Scientist: The target is a lipocalin-like domain-containing protein from Cytophagales: MLQAKTWVVSGRSVTNGQGHVADLYTGWPACYQDDFFLFHPGGHLVFDNGAAKCSPSEHQSTTGSWALNPDGTALQIKFTSLTSNTVPQQIRGRVEELTPAKLVFVHTDTVNGQVFAIRYTYQGQ

The starting minibinder is: QLSLKGFEVNILFDEPSEEIVSILEKAKSLEDFGKKISKKYFVKPRSNGGRIIIFFIQDKEDPDKSAVLEFSKIN

Computed backbone of the complex, before any changes:
């Protein structure tokens, strides 16, 4: 289901340790809102800037890896930033939704007993 | 209002304490901020799609005092 589709970012939110939710996506510049992932066979990932870069110095795309557990409940992705930063990035999240049209996964952290989360939402094309 | 060289800084929830603001204002880079803030706070930085870094910051003594800062790359 992840393969053979373009997954364009369509939402991002953060939940704080008190359960309040902040929407990040609506306030983003348009050049962040066309970023997408491609999930290729063999666990190969492309992270792509889409039609609009935020600056000319950004990479059009970078590569990485992905893994989905057999029951489709946990997603791990690794990739290099589009902004000349070569430090690998890694996101591990629980899959909350995966349909032909929508991918939602959530990364949680515990910081001094408080649970924070980042919710990643993508639209399948 | 809040900034760091090369980044726009946004407050996602409650206003950070004056101490956190002071540490941010004195920091020379995102790495320097991370080092300085970790001396006094529990901190989890997370990349948000390679363009944005989110810091989950929690006071070591008061579990009700926290900050969530978004760092968006300008260039």
């Amino acid at each position: 289901m992840l393969q053979a589709k373009t997954w364009v970012v369509s939402g991002r939110s953060v939940t704080n340790g008190q359960g309040h939710v902040a929407d990040l996506y609506t306030g983003w510049p348009a050049c962040y809102q066309d970023d997408f992932f491609l999930f290729h066979p063999g666990g190969h990932l492309v992270f792509d800037n889409g039609a609009a870069k935020c600056s000319p110095s950004e990479h059009q795309s970078t590569t990485g890896s992905w893994a989905l557990n057999p029951d489709g409940t946990a997603l791990q992705i690794k990739f290099t930033s589009l902004t000349s930063n070569t430090v690998p990035q890694q996101i591990r999240g629980r899959v909350e939704e995966l349909t032909p049209a929508k991918l939602v996964f959530v990364h949680t952290d515990t910081v001094n007993g408080q649970v924070f989360a980042i919710r990643y939402t993508y639209q399948g094309q | 209002q809040l900034s760091l060289k090369g980044f726009e800084v946004n407050i996602l929830f409650d206003e950070p304490s004056e101490e956190i603001v002071s540490i941010l204002e004195k920091a020379k880079s995102l790495e320097d901020f991370g080092k300085k803030i970790s001396k006094k706070y529990f901190v989890k930085p997370r990349s948000n799609g390679g363009r944005i870094i989110i810091f989950f910051i929690q006071d070591k003594e008061d579990p009700d005092k926290s900050a969530v800062l978004e760092f968006s790359k300008i260039n």

Colleague: All structures and effects on binding here come from computation, not measurement.

Scientist: The first step is L12M+L69V in the binder. Leu12 rests against target Val14 and Leu24, while Leu69 has no steady contact. What happens?

Colleague: The pair is predicted to bind better and becomes the parent. Met12 keeps both neighbours and adds target Ala22, while Val69 makes no steady contact either. Methionine's longer reach may suit this hydrophobic patch, though neither mutation is tested alone.

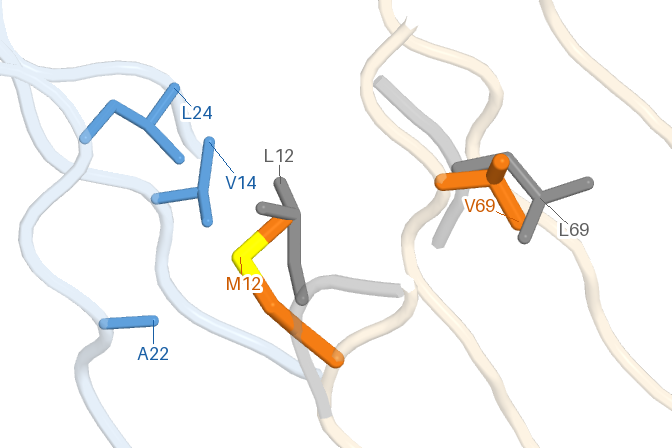
L12M+L69V beside target Val14, Ala22 and Leu24, with old side chains gray, new ones orange and target residues blue. Only one of the repeated predictions is pictured each time, with dashes for its possible hydrogen bonds; the discussion ignores those that don't recur across predictions.

Scientist: What about G50I? Gly50, in a loop, only grazes target Ser81 and Thr83.

Colleague: Predicted affinity decreases sharply, and no reliable binding pose emerges. Perhaps this loop, as it stands, cannot accommodate a branched side chain.

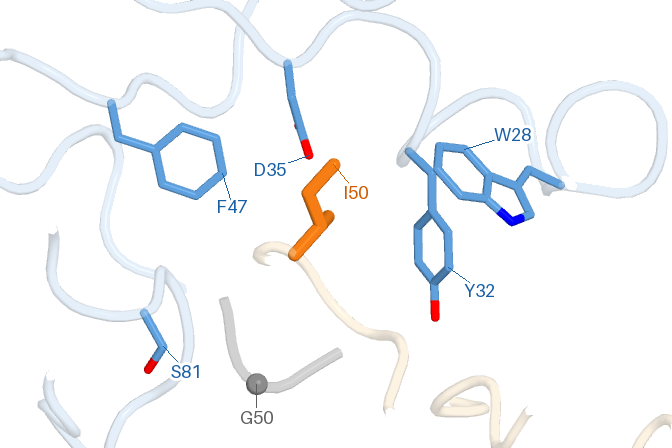
G50I laid onto the parent's pose, near target Trp28, Tyr32 and Phe47.

Scientist: And I57F+E70A? Ile57 brushes target Phe116, while Glu70 lies against target Leu24 and hydrogen-bonds to Trp28.

Colleague: The predicted effect is strongly negative, with the pose uncertain. Alanine cannot make that side-chain hydrogen bond and phenylalanine adds bulk, so either could be responsible.

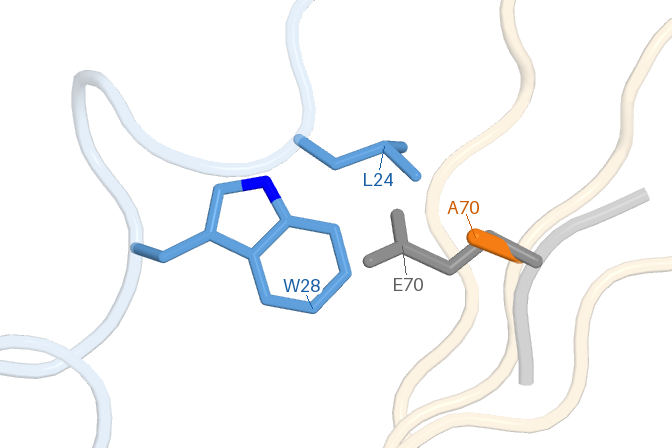
E70A with target Leu24 and Trp28.

Scientist: Next is R46L+Q58W. Arg46 touches target His107 and Ile118, hydrogen-bonding to the histidine and forming a salt bridge with Asp109. Gln58 sits against target Val111, Asn112, Gln114 and Phe116.

Colleague: It underperforms badly in silico and has no dependable pose. Leucine gives up arginine's polar interactions, and tryptophan may be too large for glutamine's place.

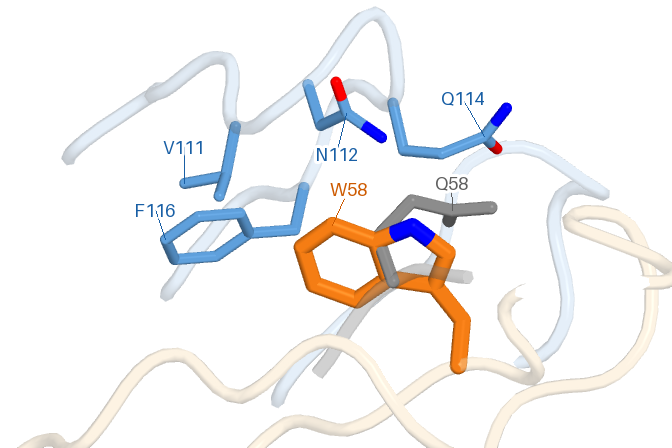
Q58W among target Val111, Asn112, Gln114 and Phe116.

Scientist: How about K60R+E61A, in a loop? Lys60's backbone hydrogen-bonds to target Asn112, and Glu61 has no lasting partner.

Colleague: Predicted affinity is essentially unchanged, so the parent stays. Arg60 only skims target Asn112 and Ala61 contacts nothing steadily, suggesting that the backbone bond matters little.

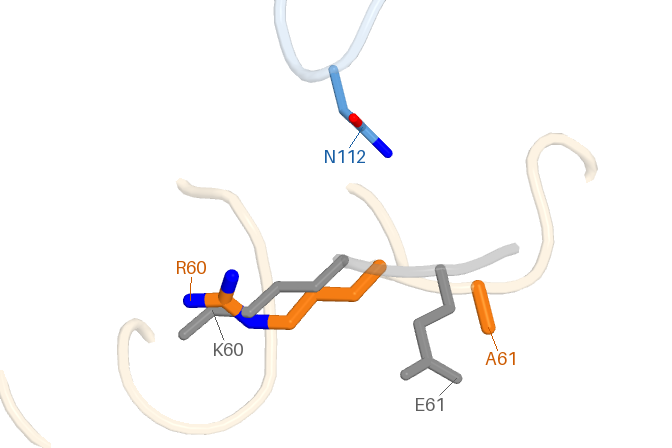
K60R+E61A near target Asn112.

Scientist: Then K44D+S47Q? Lys44 touches target Val111 and forms a salt bridge with Asp109. Ser47 hydrogen-bonds to target Gln89.

Colleague: That variant is predicted to bind worse. Gln47 keeps the bond to target Gln89, but Asp44 puts a negative charge beside target Asp109. Trading attraction for repulsion is the likely cost, although the step doesn't isolate it.

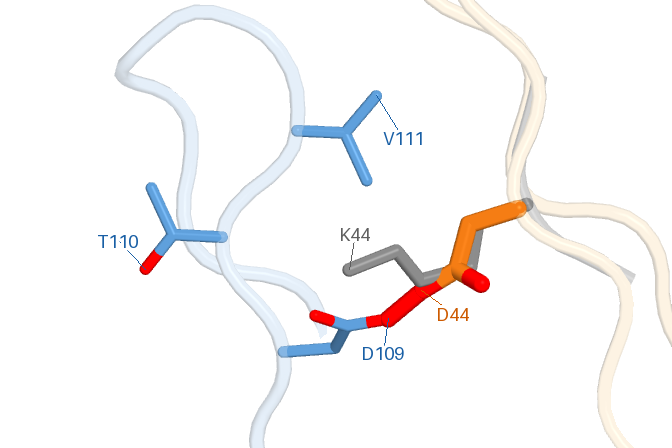
K44D with target Asp109, Thr110 and Val111.

Scientist: What does F13M+Q58K do? Phe13 covers target Val14, Asn16, His20, Val21 and Ala22. Gln58 still lies against target Val111, Asn112, Gln114 and Phe116.

Colleague: Predicted affinity drops steeply, leaving no trustworthy pose. Methionine may not replace the ring's broad surface, and lysine brings charge to a partly hydrophobic patch. Their shares can't be separated.

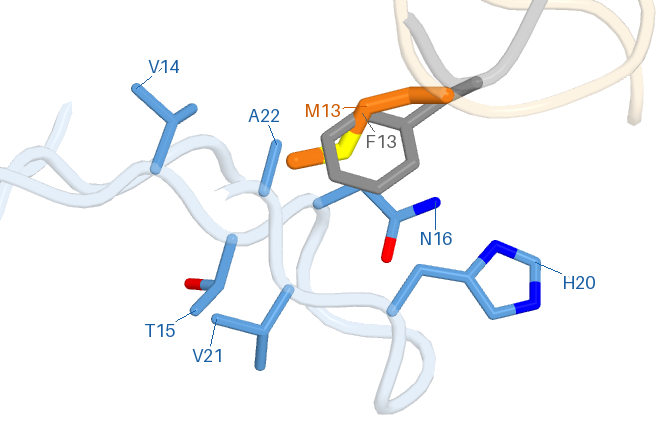
F13M beside target Val14, Asn16, His20, Val21 and Ala22.

Scientist: Take F42W+S66L. Phe42 leans on target Asn112, and Ser66 on target Phe116.

Colleague: The predicted effect is heavily negative, and the binder's placement is unresolved. Both mutations enlarge a strand residue, so crowding is plausible.

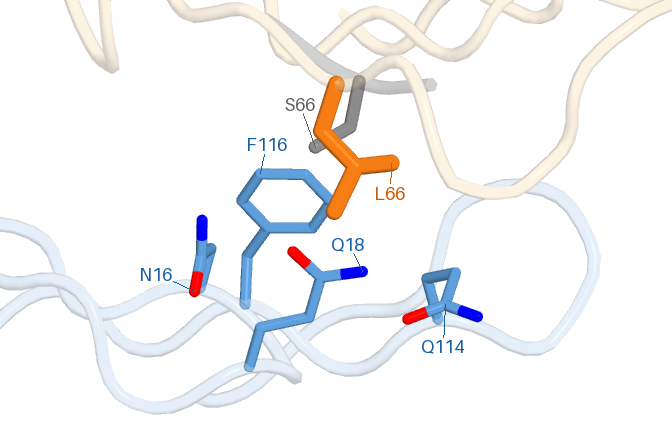
S66L near target Asn16, Gln18, Gln114 and Phe116.

Scientist: Now G50I+I52V. Gly50 has only its faint contacts with target Ser81 and Thr83, and Ile52 presses against target Trp28 and Tyr32.

Colleague: This outperforms the parent in silico and replaces it. Ile50 nestles among target Phe37, Phe47, Phe79, Ile91 and Tyr120, while Val52 just brushes target Arg12 and Trp28. Binder Asn48 also gains a backbone hydrogen bond to target Tyr120. Since G50I alone fares so poorly, the smaller valine probably lets the loop shift and bury isoleucine in that aromatic pocket.

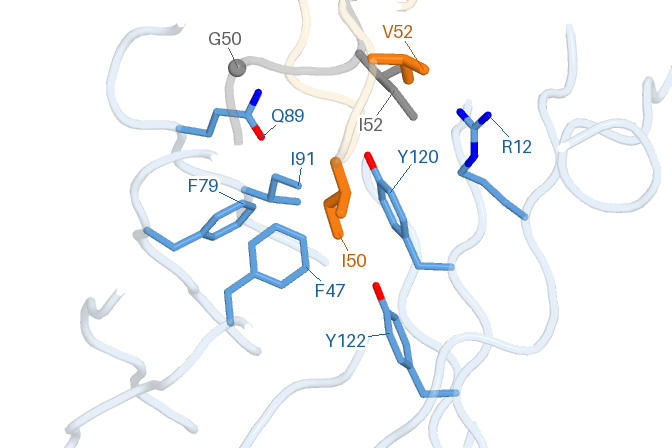
G50I+I52V with target Phe47, Phe79, Ile91 and Tyr120, the old binder laid onto the new pose.

Scientist: On that parent, what about F42Y+I57F? Phe42 contacts target Asn112, and Ile57 hardly meets target Phe116.

Colleague: Predicted affinity decreases. Both new residues keep those contacts, but backbone hydrogen bonds disappear between binder Asp59 and target Asn112, and between binder Lys73 and target Tyr32. The added bulk may nudge the strands out of place.

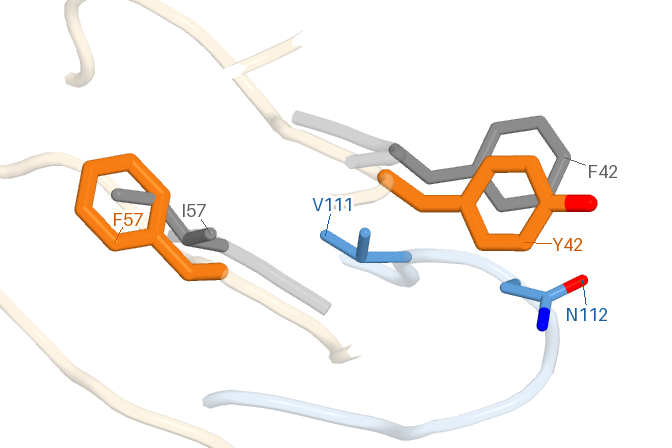
F42Y+I57F near target Val111 and Asn112.

Scientist: And F42I+N48L? Phe42 still meets target Asn112. Asn48 touches target Gln89 and Ile91, hydrogen-bonds to Gln90's backbone, and bonds through its own backbone to Tyr120.

Colleague: It is predicted to bind much worse. Ile42 touches target Val111 and Asn112, while Leu48 moves over to target Arg12 and Ile118. Losing asparagine's hydrogen bonds may unseat the loop, though F42I could contribute.

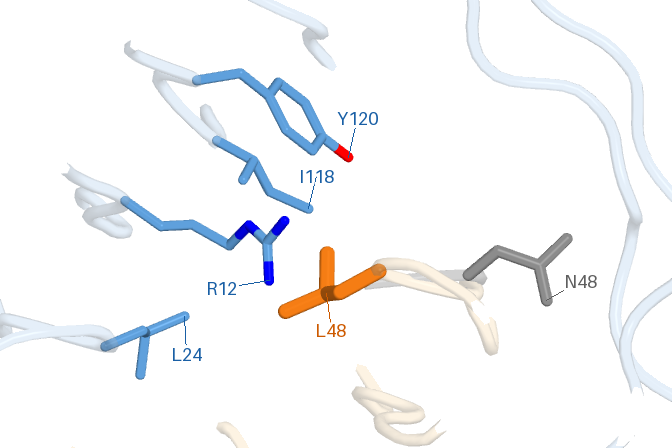
N48L with target Arg12, Ile118 and Tyr120, the old binder laid onto the new pose.

Scientist: What about D64K alone? Asp64 makes glancing contact with target Gln18.

Colleague: The predicted effect is neutral, and the mutation isn't kept. Lys64 settles against target Gln18, an uncharged partner, which may explain why reversing the charge matters so little.

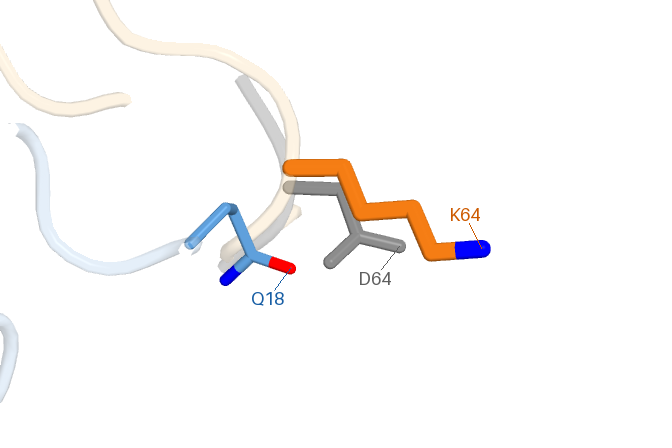
D64K beside target Gln18.

Scientist: Consider V52F+F56M. Val52 lightly touches target Arg12 and Trp28, and Phe56 lies on target Asp109, Phe116 and Ile118.

Colleague: The pair underperforms in silico. Phe52 reaches target Trp28 and Tyr32, and Met56 keeps the same neighbours, but binder Asn48 loses its bond to target Tyr120. Bulk at 52 may disturb the loop, or methionine may fill the ring's space less well.

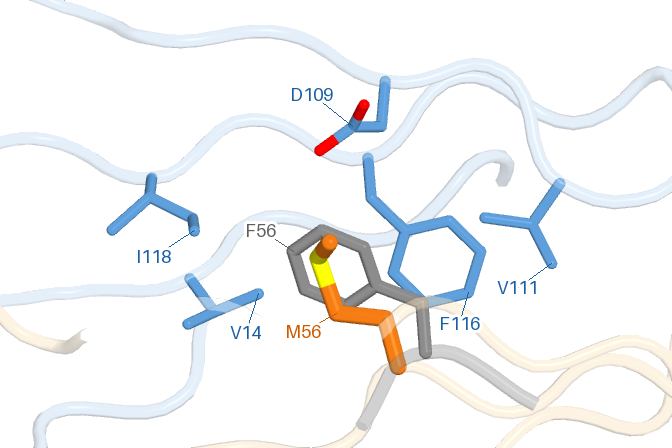
F56M with target Asp109, Phe116 and Ile118.

Scientist: How does Q58L+D64E fare? Gln58 spans target Val111, Asn112, Gln114 and Phe116, and Asp64 scarcely reaches target Gln18.

Colleague: The predicted effect is negative. Glu64 rests on target Gln18, while Leu58 retains only target Val111 and Gln114. Since position 64 tolerates lysine, losing glutamine's reach and polar tip is the likelier cause.

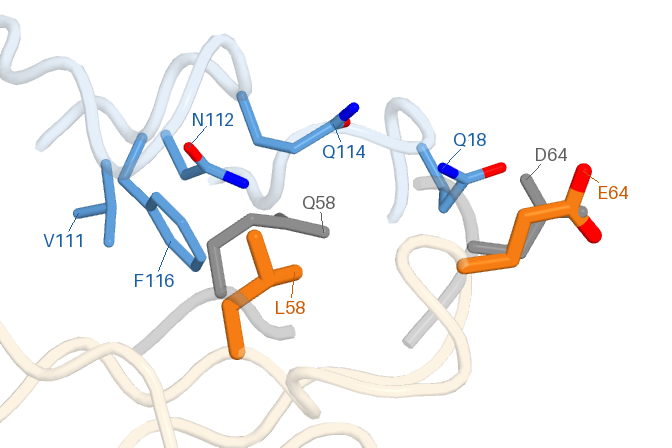
Q58L+D64E with target Gln18, Val111, Asn112, Gln114 and Phe116.

Scientist: Then E70D? In this parent, Glu70 forms a salt bridge with target Arg12.

Colleague: Predicted affinity increases greatly, making this the new parent. Asp70 gives up the bridge and only grazes target Leu24. Meanwhile, binder Ile50's backbone hydrogen-bonds to target Arg12, binder Val52 closes onto target Trp28, and binder Met12 regains target Val14. The shorter side chain may free the arginine to hold the buried loop.

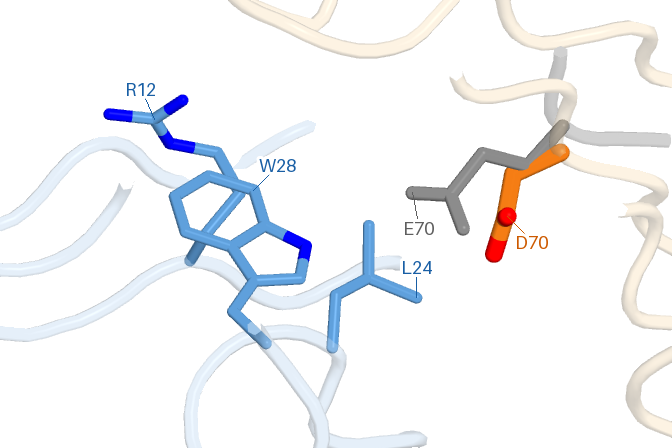
E70D with target Arg12, Leu24 and Trp28.

Scientist: What does F42Y do by itself, with Phe42 still against target Asn112?

Colleague: It performs about the same in silico and isn't carried forward. Tyr42 keeps the contact, so the hydroxyl seems harmless. That points to I57F as the cost in their earlier pairing, though the parent differs.

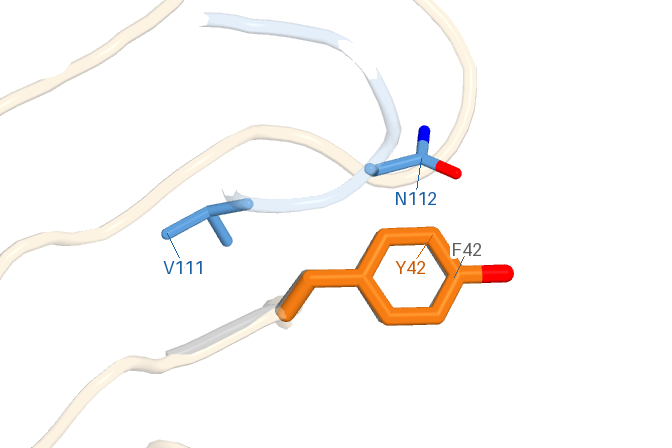
F42Y near target Val111 and Asn112.

Scientist: And N48Q? Asn48 hydrogen-bonds to target Gln89, touches Ile91, and bonds through its backbone to Tyr120.

Colleague: The variant is predicted to bind far worse. Gln48 merely rests on target Gln89, with both hydrogen bonds and the Ile91 contact gone. One extra methylene apparently spoils the fit, so polarity alone seems insufficient.

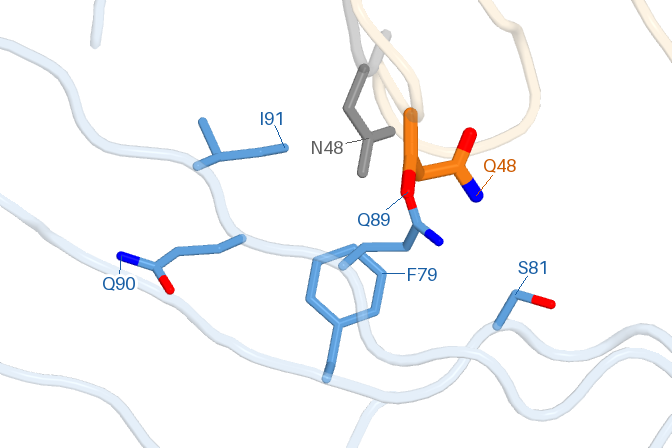
N48Q with target Gln89, Gln90 and Ile91.

Scientist: Which design is best overall?

Colleague: The one carrying L12M+G50I+I52V+L69V+E70D, which has a confidently modelled interface and is predicted to bind far better than the start: QLSLKGFEVNIMFDEPSEEIVSILEKAKSLEDFGKKISKKYFVKPRSNGIRVIIFFIQDKEDPDKSAVVDFSKIN

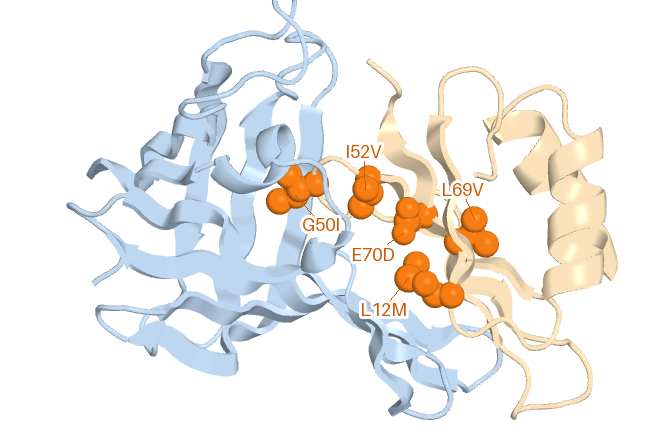
The whole final complex, with the target pale blue, the binder pale orange and side chains that differ from the start as orange spheres.

Scientist: So what does this target want from a binder?

Colleague: The predictions favor a loop that buries hydrophobic Ile50 among target Phe37, Phe47, Phe79, Ile91 and Tyr120, paired with a small Val52. They favor asparagine at 48 for its hydrogen bonds, and short Asp70, which seems to leave target Arg12 available to the loop's backbone.

Around that, the best model puts binder Met12 and Phe13 on the patch around target Val14 and Ala22, aromatic Phe56 on target Phe116 and Ile118, and polar Gln58 between target Val111 and Gln114. Positive side chains meet the target's acids: binder Lys44 pairs with Asp109, and binder Arg51, never varied, with Asp35 and Glu58. Binder positions 60, 61 and 64 look tolerant, and 42 accepts phenylalanine or tyrosine.

The predictions argue against lengthening Asn48 or adding Ile50 while 52 remains isoleucine. Less certainly, because those mutations come in pairs, they disfavor negative charge beside target Asp109, extra bulk at binder 52, 57 or 66, and replacing binder Phe13 or Gln58.